The target is a protein of the "sensors of blue-light using FAD" family, from Actinomycetes.

Target sequence: MRMEPGMTHSLMYSSAAAFALDDREVAALLADSRRRNAENGVTGMLVYIRVDDERCAFLQVLEGPEASVEQTYARIAGDELHTDLTVLSRGPVAQRRFAGWSMRFAALPGDDLLDASGRGDADPFQLLRDGAAMERVLAALGAE

Starting minibinder sequence: NKLEERIEDMKEIVQDFIDDSKGFSKEEILKEILEMHEDFRQLFSEFEDDHLIEVLKFALKKLQ

All structures and binding outcomes here are computed predictions, and experiments might show otherwise.

## Variant 1: F24Y

The model predicts greatly impaired binding for F24Y. Binder F24 lies in a loop and rests against target A38 and E39. Tyrosine keeps this packing and adds a hydrogen bond to the backbone of target R35, so the contacts do not explain the loss. Possibly the hydroxyl costs more to remove from water than its bond repays. The starting design remains the template, meaning the best design so far, on which each new mutation is made.

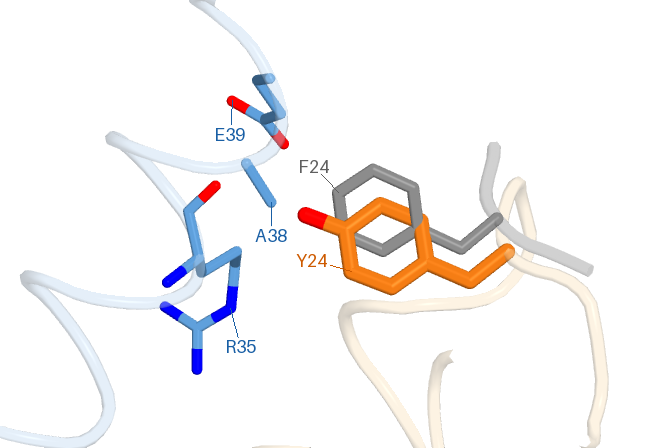
F24Y beside target R35, A38 and E39, with the old side chain gray, the new one orange and the target's residues blue. These views use one predicted model apiece and draw its polar contacts as dashes; the text counts only contacts that most of the models share.

## Variant 2: I53L

The predicted effect of I53L on binding, judged against the template, is neutral. Position 53 is in binder helix 3, and neither residue makes lasting contact with the target. Exchanging similar aliphatic side chains outside the interface appears to matter little, and I53 is retained.

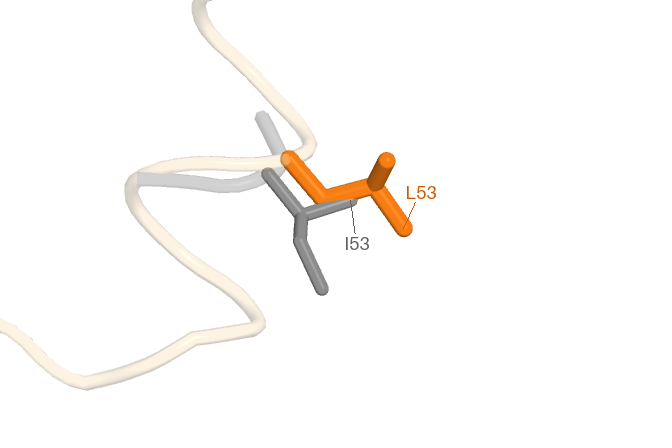
I53L, with no target residue near enough to draw.

## Variant 3: H37L

Carrying H37L, the binder is predicted to bind better than the template. Neither histidine nor leucine at this helix 2 position steadily touches the target, although binder M10 now packs against target A27. Leucine is more hydrophobic and more favorable in a helix, so it may help indirectly by settling the helix that carries much of the binding surface. H37L is carried forward.

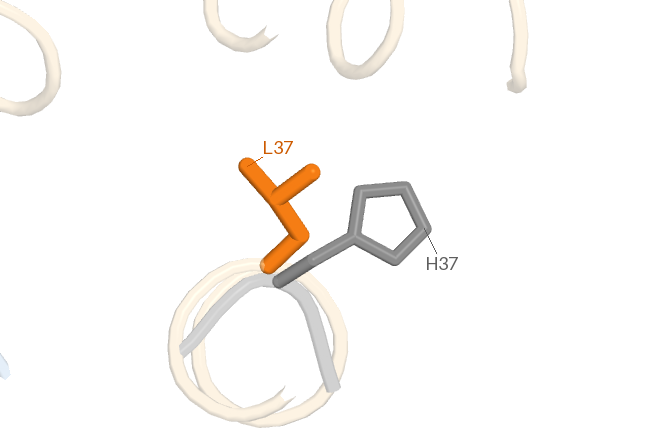
H37L, with no target residue within drawing range.

## Variant 4: F47L

Of the template and the F47L variant, the better binder in the model is the variant. This binder loop position has no persistent target contact before or after mutation. Nearby, binder F44 gains packing against target R24, while the contact between binder M10 and target A27 disappears. The smaller side chain may allow the loop to seat F44 more favorably. F47L joins H37L in the template.

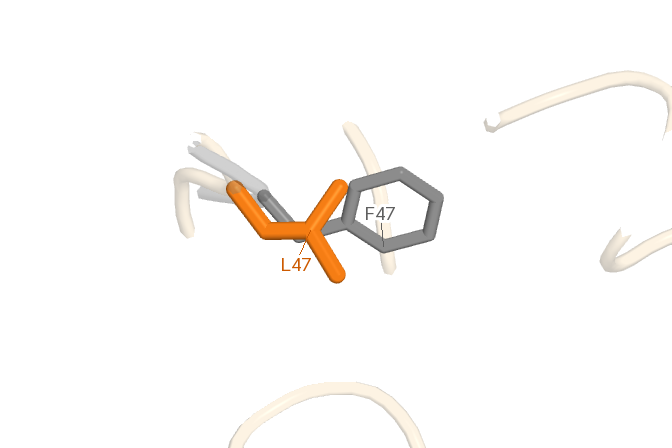
F47L, with no target residue close enough to be shown.

## Variant 5: E32N

Against the template, E32N is predicted to leave binding about the same. Binder E32, in helix 2, forms a salt bridge with target R34 and a hydrogen bond with target S102. Uncharged asparagine keeps the hydrogen bond but only packs against R34. Binder K31 and E35 gain hydrogen bonds to S102, and E35 also packs against R34, which may offset the lost charge pair. E32 is retained.

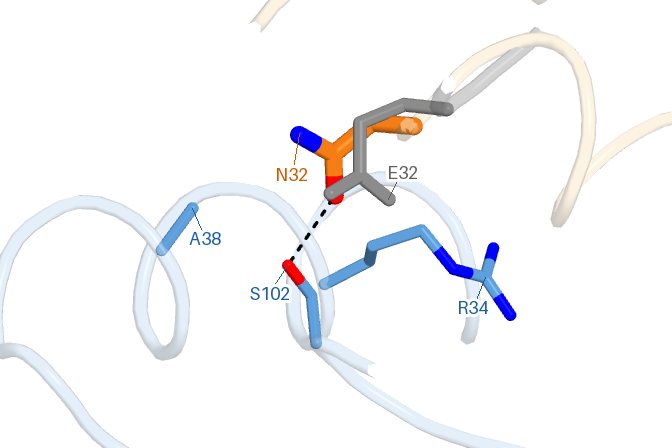
E32N with target R34, A38 and S102.

## Variant 6: M10S

For M10S, the model reports improved binding. In the current template, M10 in helix 1 has no stable target contact, and serine makes none either. Elsewhere, binder R6 gains a salt bridge with target D23 and binder E35 gains a hydrogen bond to the backbone of target S102, while binder E32 loses its salt bridge with target R34. Removing bulk may let the helices adjust against the target. M10S is carried forward, giving the template H37L+F47L+M10S.

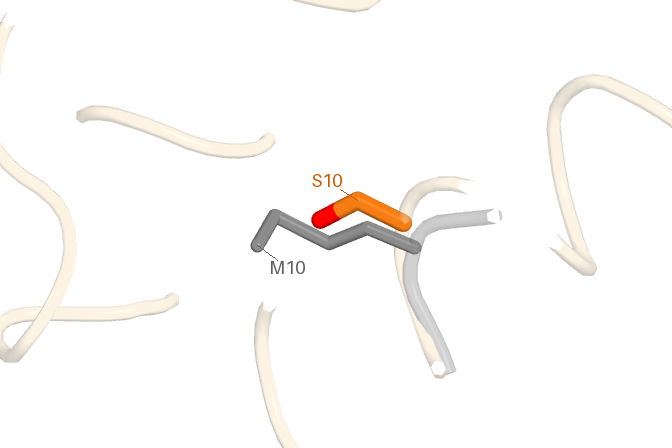
M10S, with no target residue near enough to appear.

## Variant 7: K57N

The computed effect of K57N on binding is neutral relative to the template. Neither lysine nor asparagine at this site in binder helix 3 consistently reaches the target. The positive charge therefore seems to contribute little to recognition, and the template is unchanged.

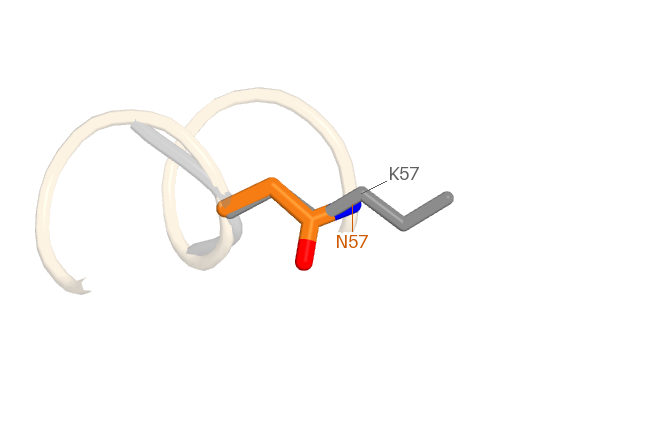
K57N, with all target residues too distant to draw.

## Variant 8: Q42M

With Q42M, the binder is expected to bind much like the template. Binder Q42, in helix 2, hydrogen-bonds to the backbone of target F105 and A107 and packs against F105. Methionine keeps only the packing, and the bond from binder E35 to target S102 is also lost. Hydrophobic contact may compensate, or these hydrogen bonds may offer little advantage over bonds to water. Q42 is retained.

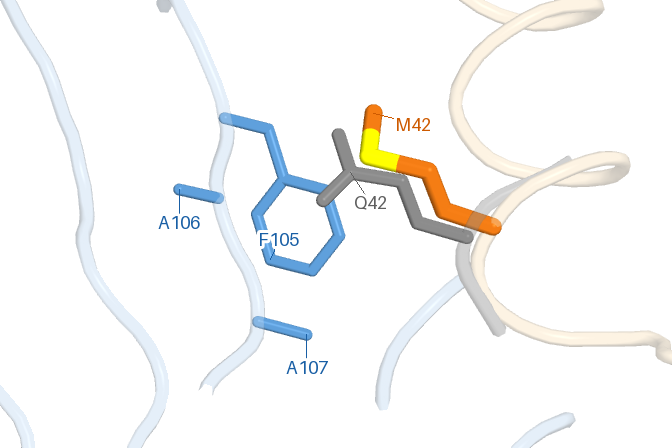
Q42M with target F105, A106 and A107.

## Variant 9: D39L

Between the template and the D39L variant, the better predicted binder is the template. Binder D39, in helix 2, lies against target L30 and F105 and forms a salt bridge with target R34. Leucine preserves the packing but cannot pair with the charge. Binder E32 and M36 gain packing against R34, while binder F17 loses contact with target A31 and binder E35 loses its bond to target S102. Despite its hydrophobic neighbors, this site appears to favor a carboxylate that complements R34. D39 stays.

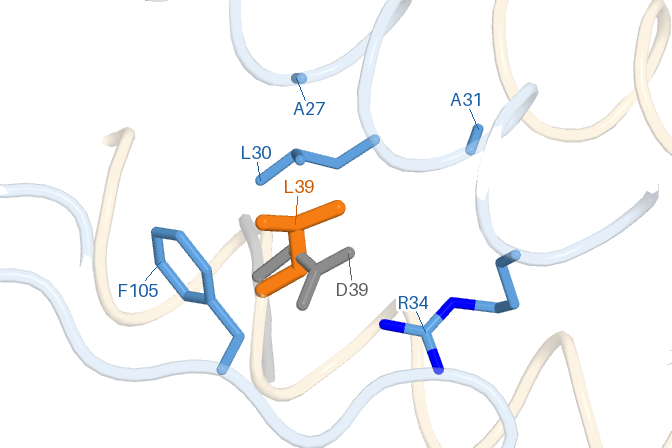
D39L among target A27, L30, A31, R34 and F105.

## Variant 10: E35M

Relative to the template, E35M is predicted to leave binding essentially unchanged. Binder E35, in helix 2, packs against target R34 and W101, forms a salt bridge with R34 and hydrogen-bonds to the backbone of target S102. Methionine gives up the polar interactions but maintains the packing. A long side chain may be sufficient here, particularly with binder D39 still paired to R34. The mutation is not adopted.

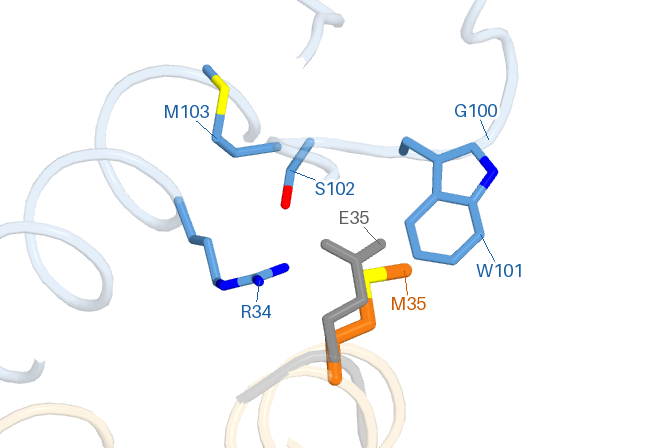
E35M with target R34, G100, W101, S102 and M103.

## Variant 11: D20T

Modelling of D20T shows binding to be largely unaltered. Binder D20, in helix 1, sits near the similarly negative target D32. Threonine removes that pairing and only grazes target R35. However, binder D16 now lies close to D32, so the repulsion may simply have moved along the helix. The template keeps D20.

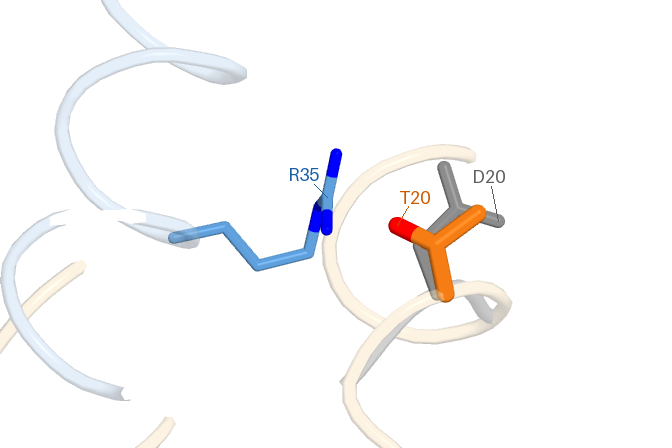
D20T beside target R35.

## Variant 12: K31H

Judged against the template, K31H has a neutral predicted effect on binding. Binder K31, in helix 2, hydrogen-bonds to the backbone of G100 in a target loop. Histidine can also act as a donor and preserves that bond, consistent with the similar outcome. K31 is retained.

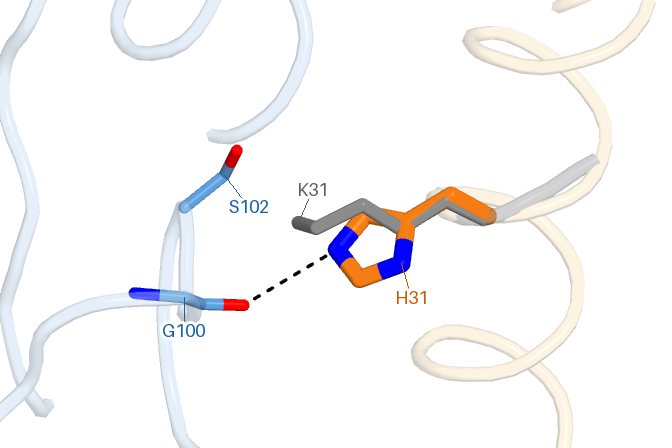
K31H with target G100 and S102.

## Variant 13: L43M

Carrying L43M, the binder binds like the template in the model. Binder L43, in helix 2, nestles against target V26, A27, Y48 and F105. Methionine exchanges the A27 contact for one with target D23 and keeps the others, while binder E35 loses its bond to target S102. This largely hydrophobic patch seems to accommodate either a branched or a flexible nonpolar side chain. L43 stays.

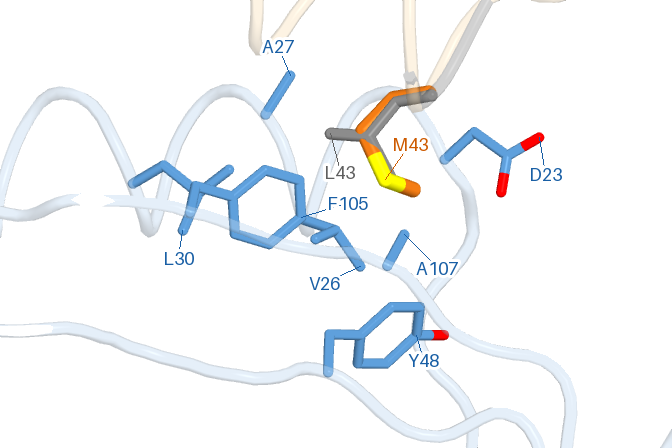
L43M among target D23, V26, A27, L30, Y48, F105 and A107.

## Variant 14: K31I

Of the template and the K31I variant, neither is predicted to be the better binder. Isoleucine cannot reproduce the hydrogen bond from binder K31 to the backbone of target G100, and it makes no lasting contact in its place. Together with K31H, this suggests that the bond is dispensable. The template is unchanged.

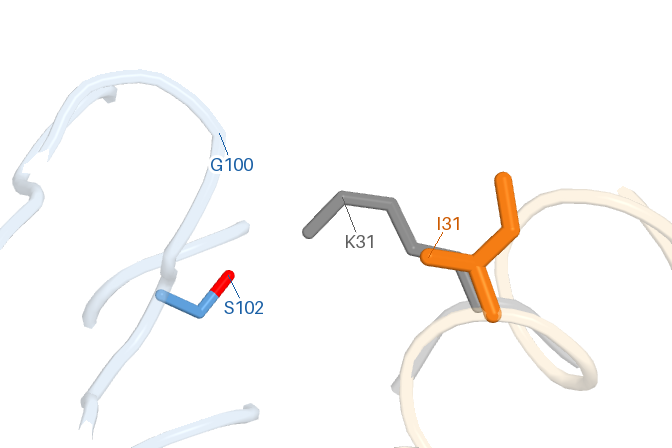
K31I with target G100 and S102.

## Variant 15: F24M

Against the template, F24M is predicted to leave binding much as it was. The binder's loop residue F24 now lies across target R35, A38 and E39, whereas methionine touches only A38. The bond from binder E35 to target S102 is also lost. Tolerance of this reduced packing suggests that the ring is not essential, and that the large F24Y penalty relates to the added hydroxyl. F24 is retained.

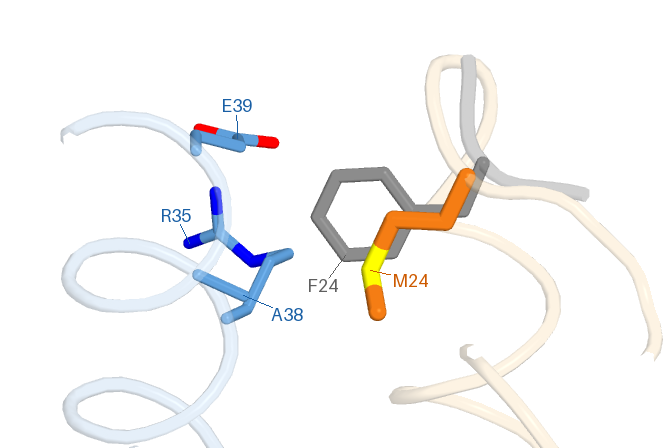
F24M beside target R35, A38 and E39.

## Variant 16: F44A

The model output for F44A is greatly impaired binding. Binder F44, in the loop after helix 2, packs against target D23, R24 and A27. Alanine maintains none of these contacts, and binder E35 again loses its bond to target S102. Because that bond also disappears in neutral variants, the likelier cause is the loss of the broad ring surface against the target helix. F44 stays.

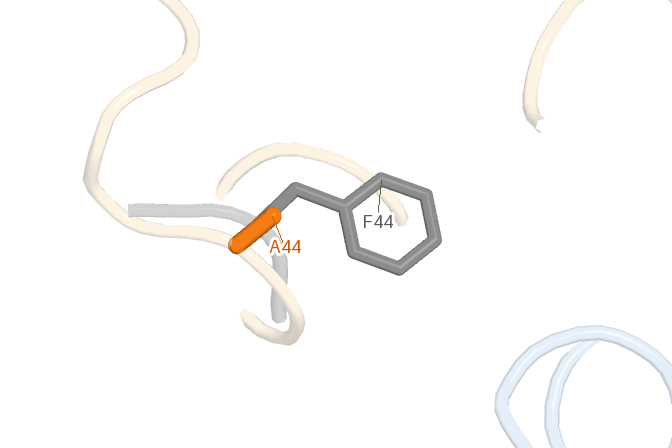
F44A, with the old binder superimposed on the new pose and no target residue near enough to draw.

## Variant 17: S21T

The modelled effect of S21T on binding, compared with the template, is neutral. Serine and threonine at this binder loop position each just brush target R35, so the added methyl group appears to find no useful surface. The bond from binder E35 to target S102 is lost without evident cost. S21 is retained.

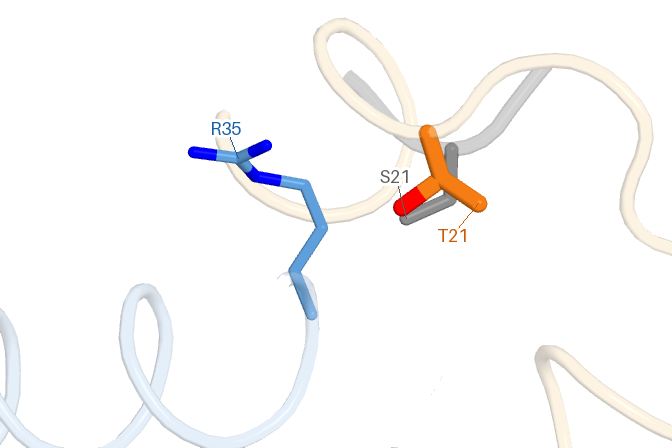
S21T beside target R35.

## Variant 18: F17D

Carrying F17D, the binder is predicted to bind worse than the template. Binder F17, in helix 1, packs against target A31 and R35. Aspartate replaces this packing with a salt bridge to R35, and binder D20 also pairs with that arginine, while binder F44 loses contact with target A27. The new charge pairs apparently fail to compensate for the nonpolar surface that the ring covers. F17 stays.

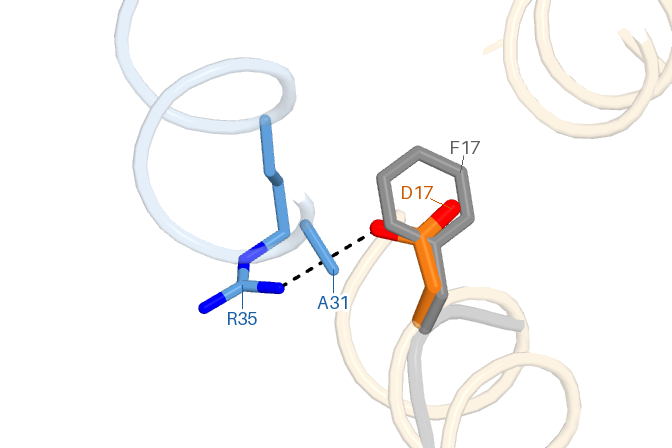
F17D with target A31 and R35.

## Final design and target preferences

The best design is M10S+H37L+F47L, which is predicted to bind far better than the starting design and has a confidently modelled interface.

Final sequence: NKLEERIEDSKEIVQDFIDDSKGFSKEEILKEILEMLEDFRQLFSELEDDHLIEVLKFALKKLQ

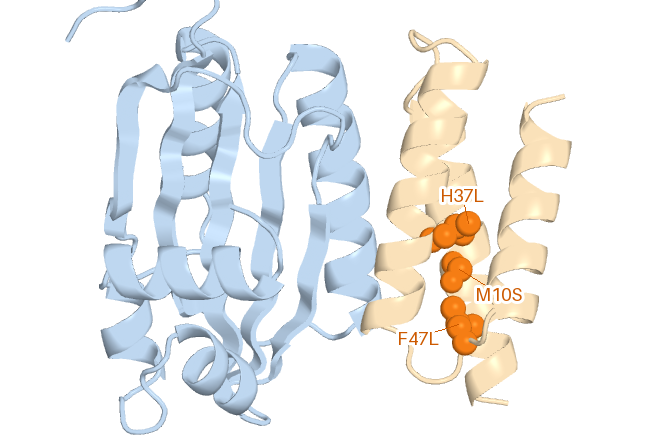
The final complex, with the target pale blue, the binder pale orange and the side chains that differ from the start (M10S+H37L+F47L) as orange spheres.

None of the adopted side chains steadily touches the target, so the predicted gains probably arise from how the binder supports and positions its interface. That interface covers the target's helical surface from D23 to E39, the loop around S102, and strand residues Y48, F105 and A107. Binder R6 pairs with target D23, binder D9 and E12 pair with target R24, and binder I13, M36 and F40 pack around target A27 and A31, although no variant tests these binder positions.

The predictions favor large hydrophobic side chains at binder positions 17 and 44, where phenylalanine lies against the target helix, and an acidic residue at position 39 to meet target R34. Nonpolar side chains also suit binder position 43 (leucine or methionine) and position 24 (phenylalanine or methionine). The polar contacts of binder positions 31, 32, 35 and 42 are more forgiving, since each position can individually give up a hydrogen bond or salt bridge at little predicted cost.

The changes to avoid, according to the predictions, are tyrosine at binder position 24, truncation of F44, replacement of the D39 charge with leucine, and exchange of the F17 ring for aspartate. They favor preserving this packing and the pairing of binder D39 with target R34, while refining the binder residues that support them.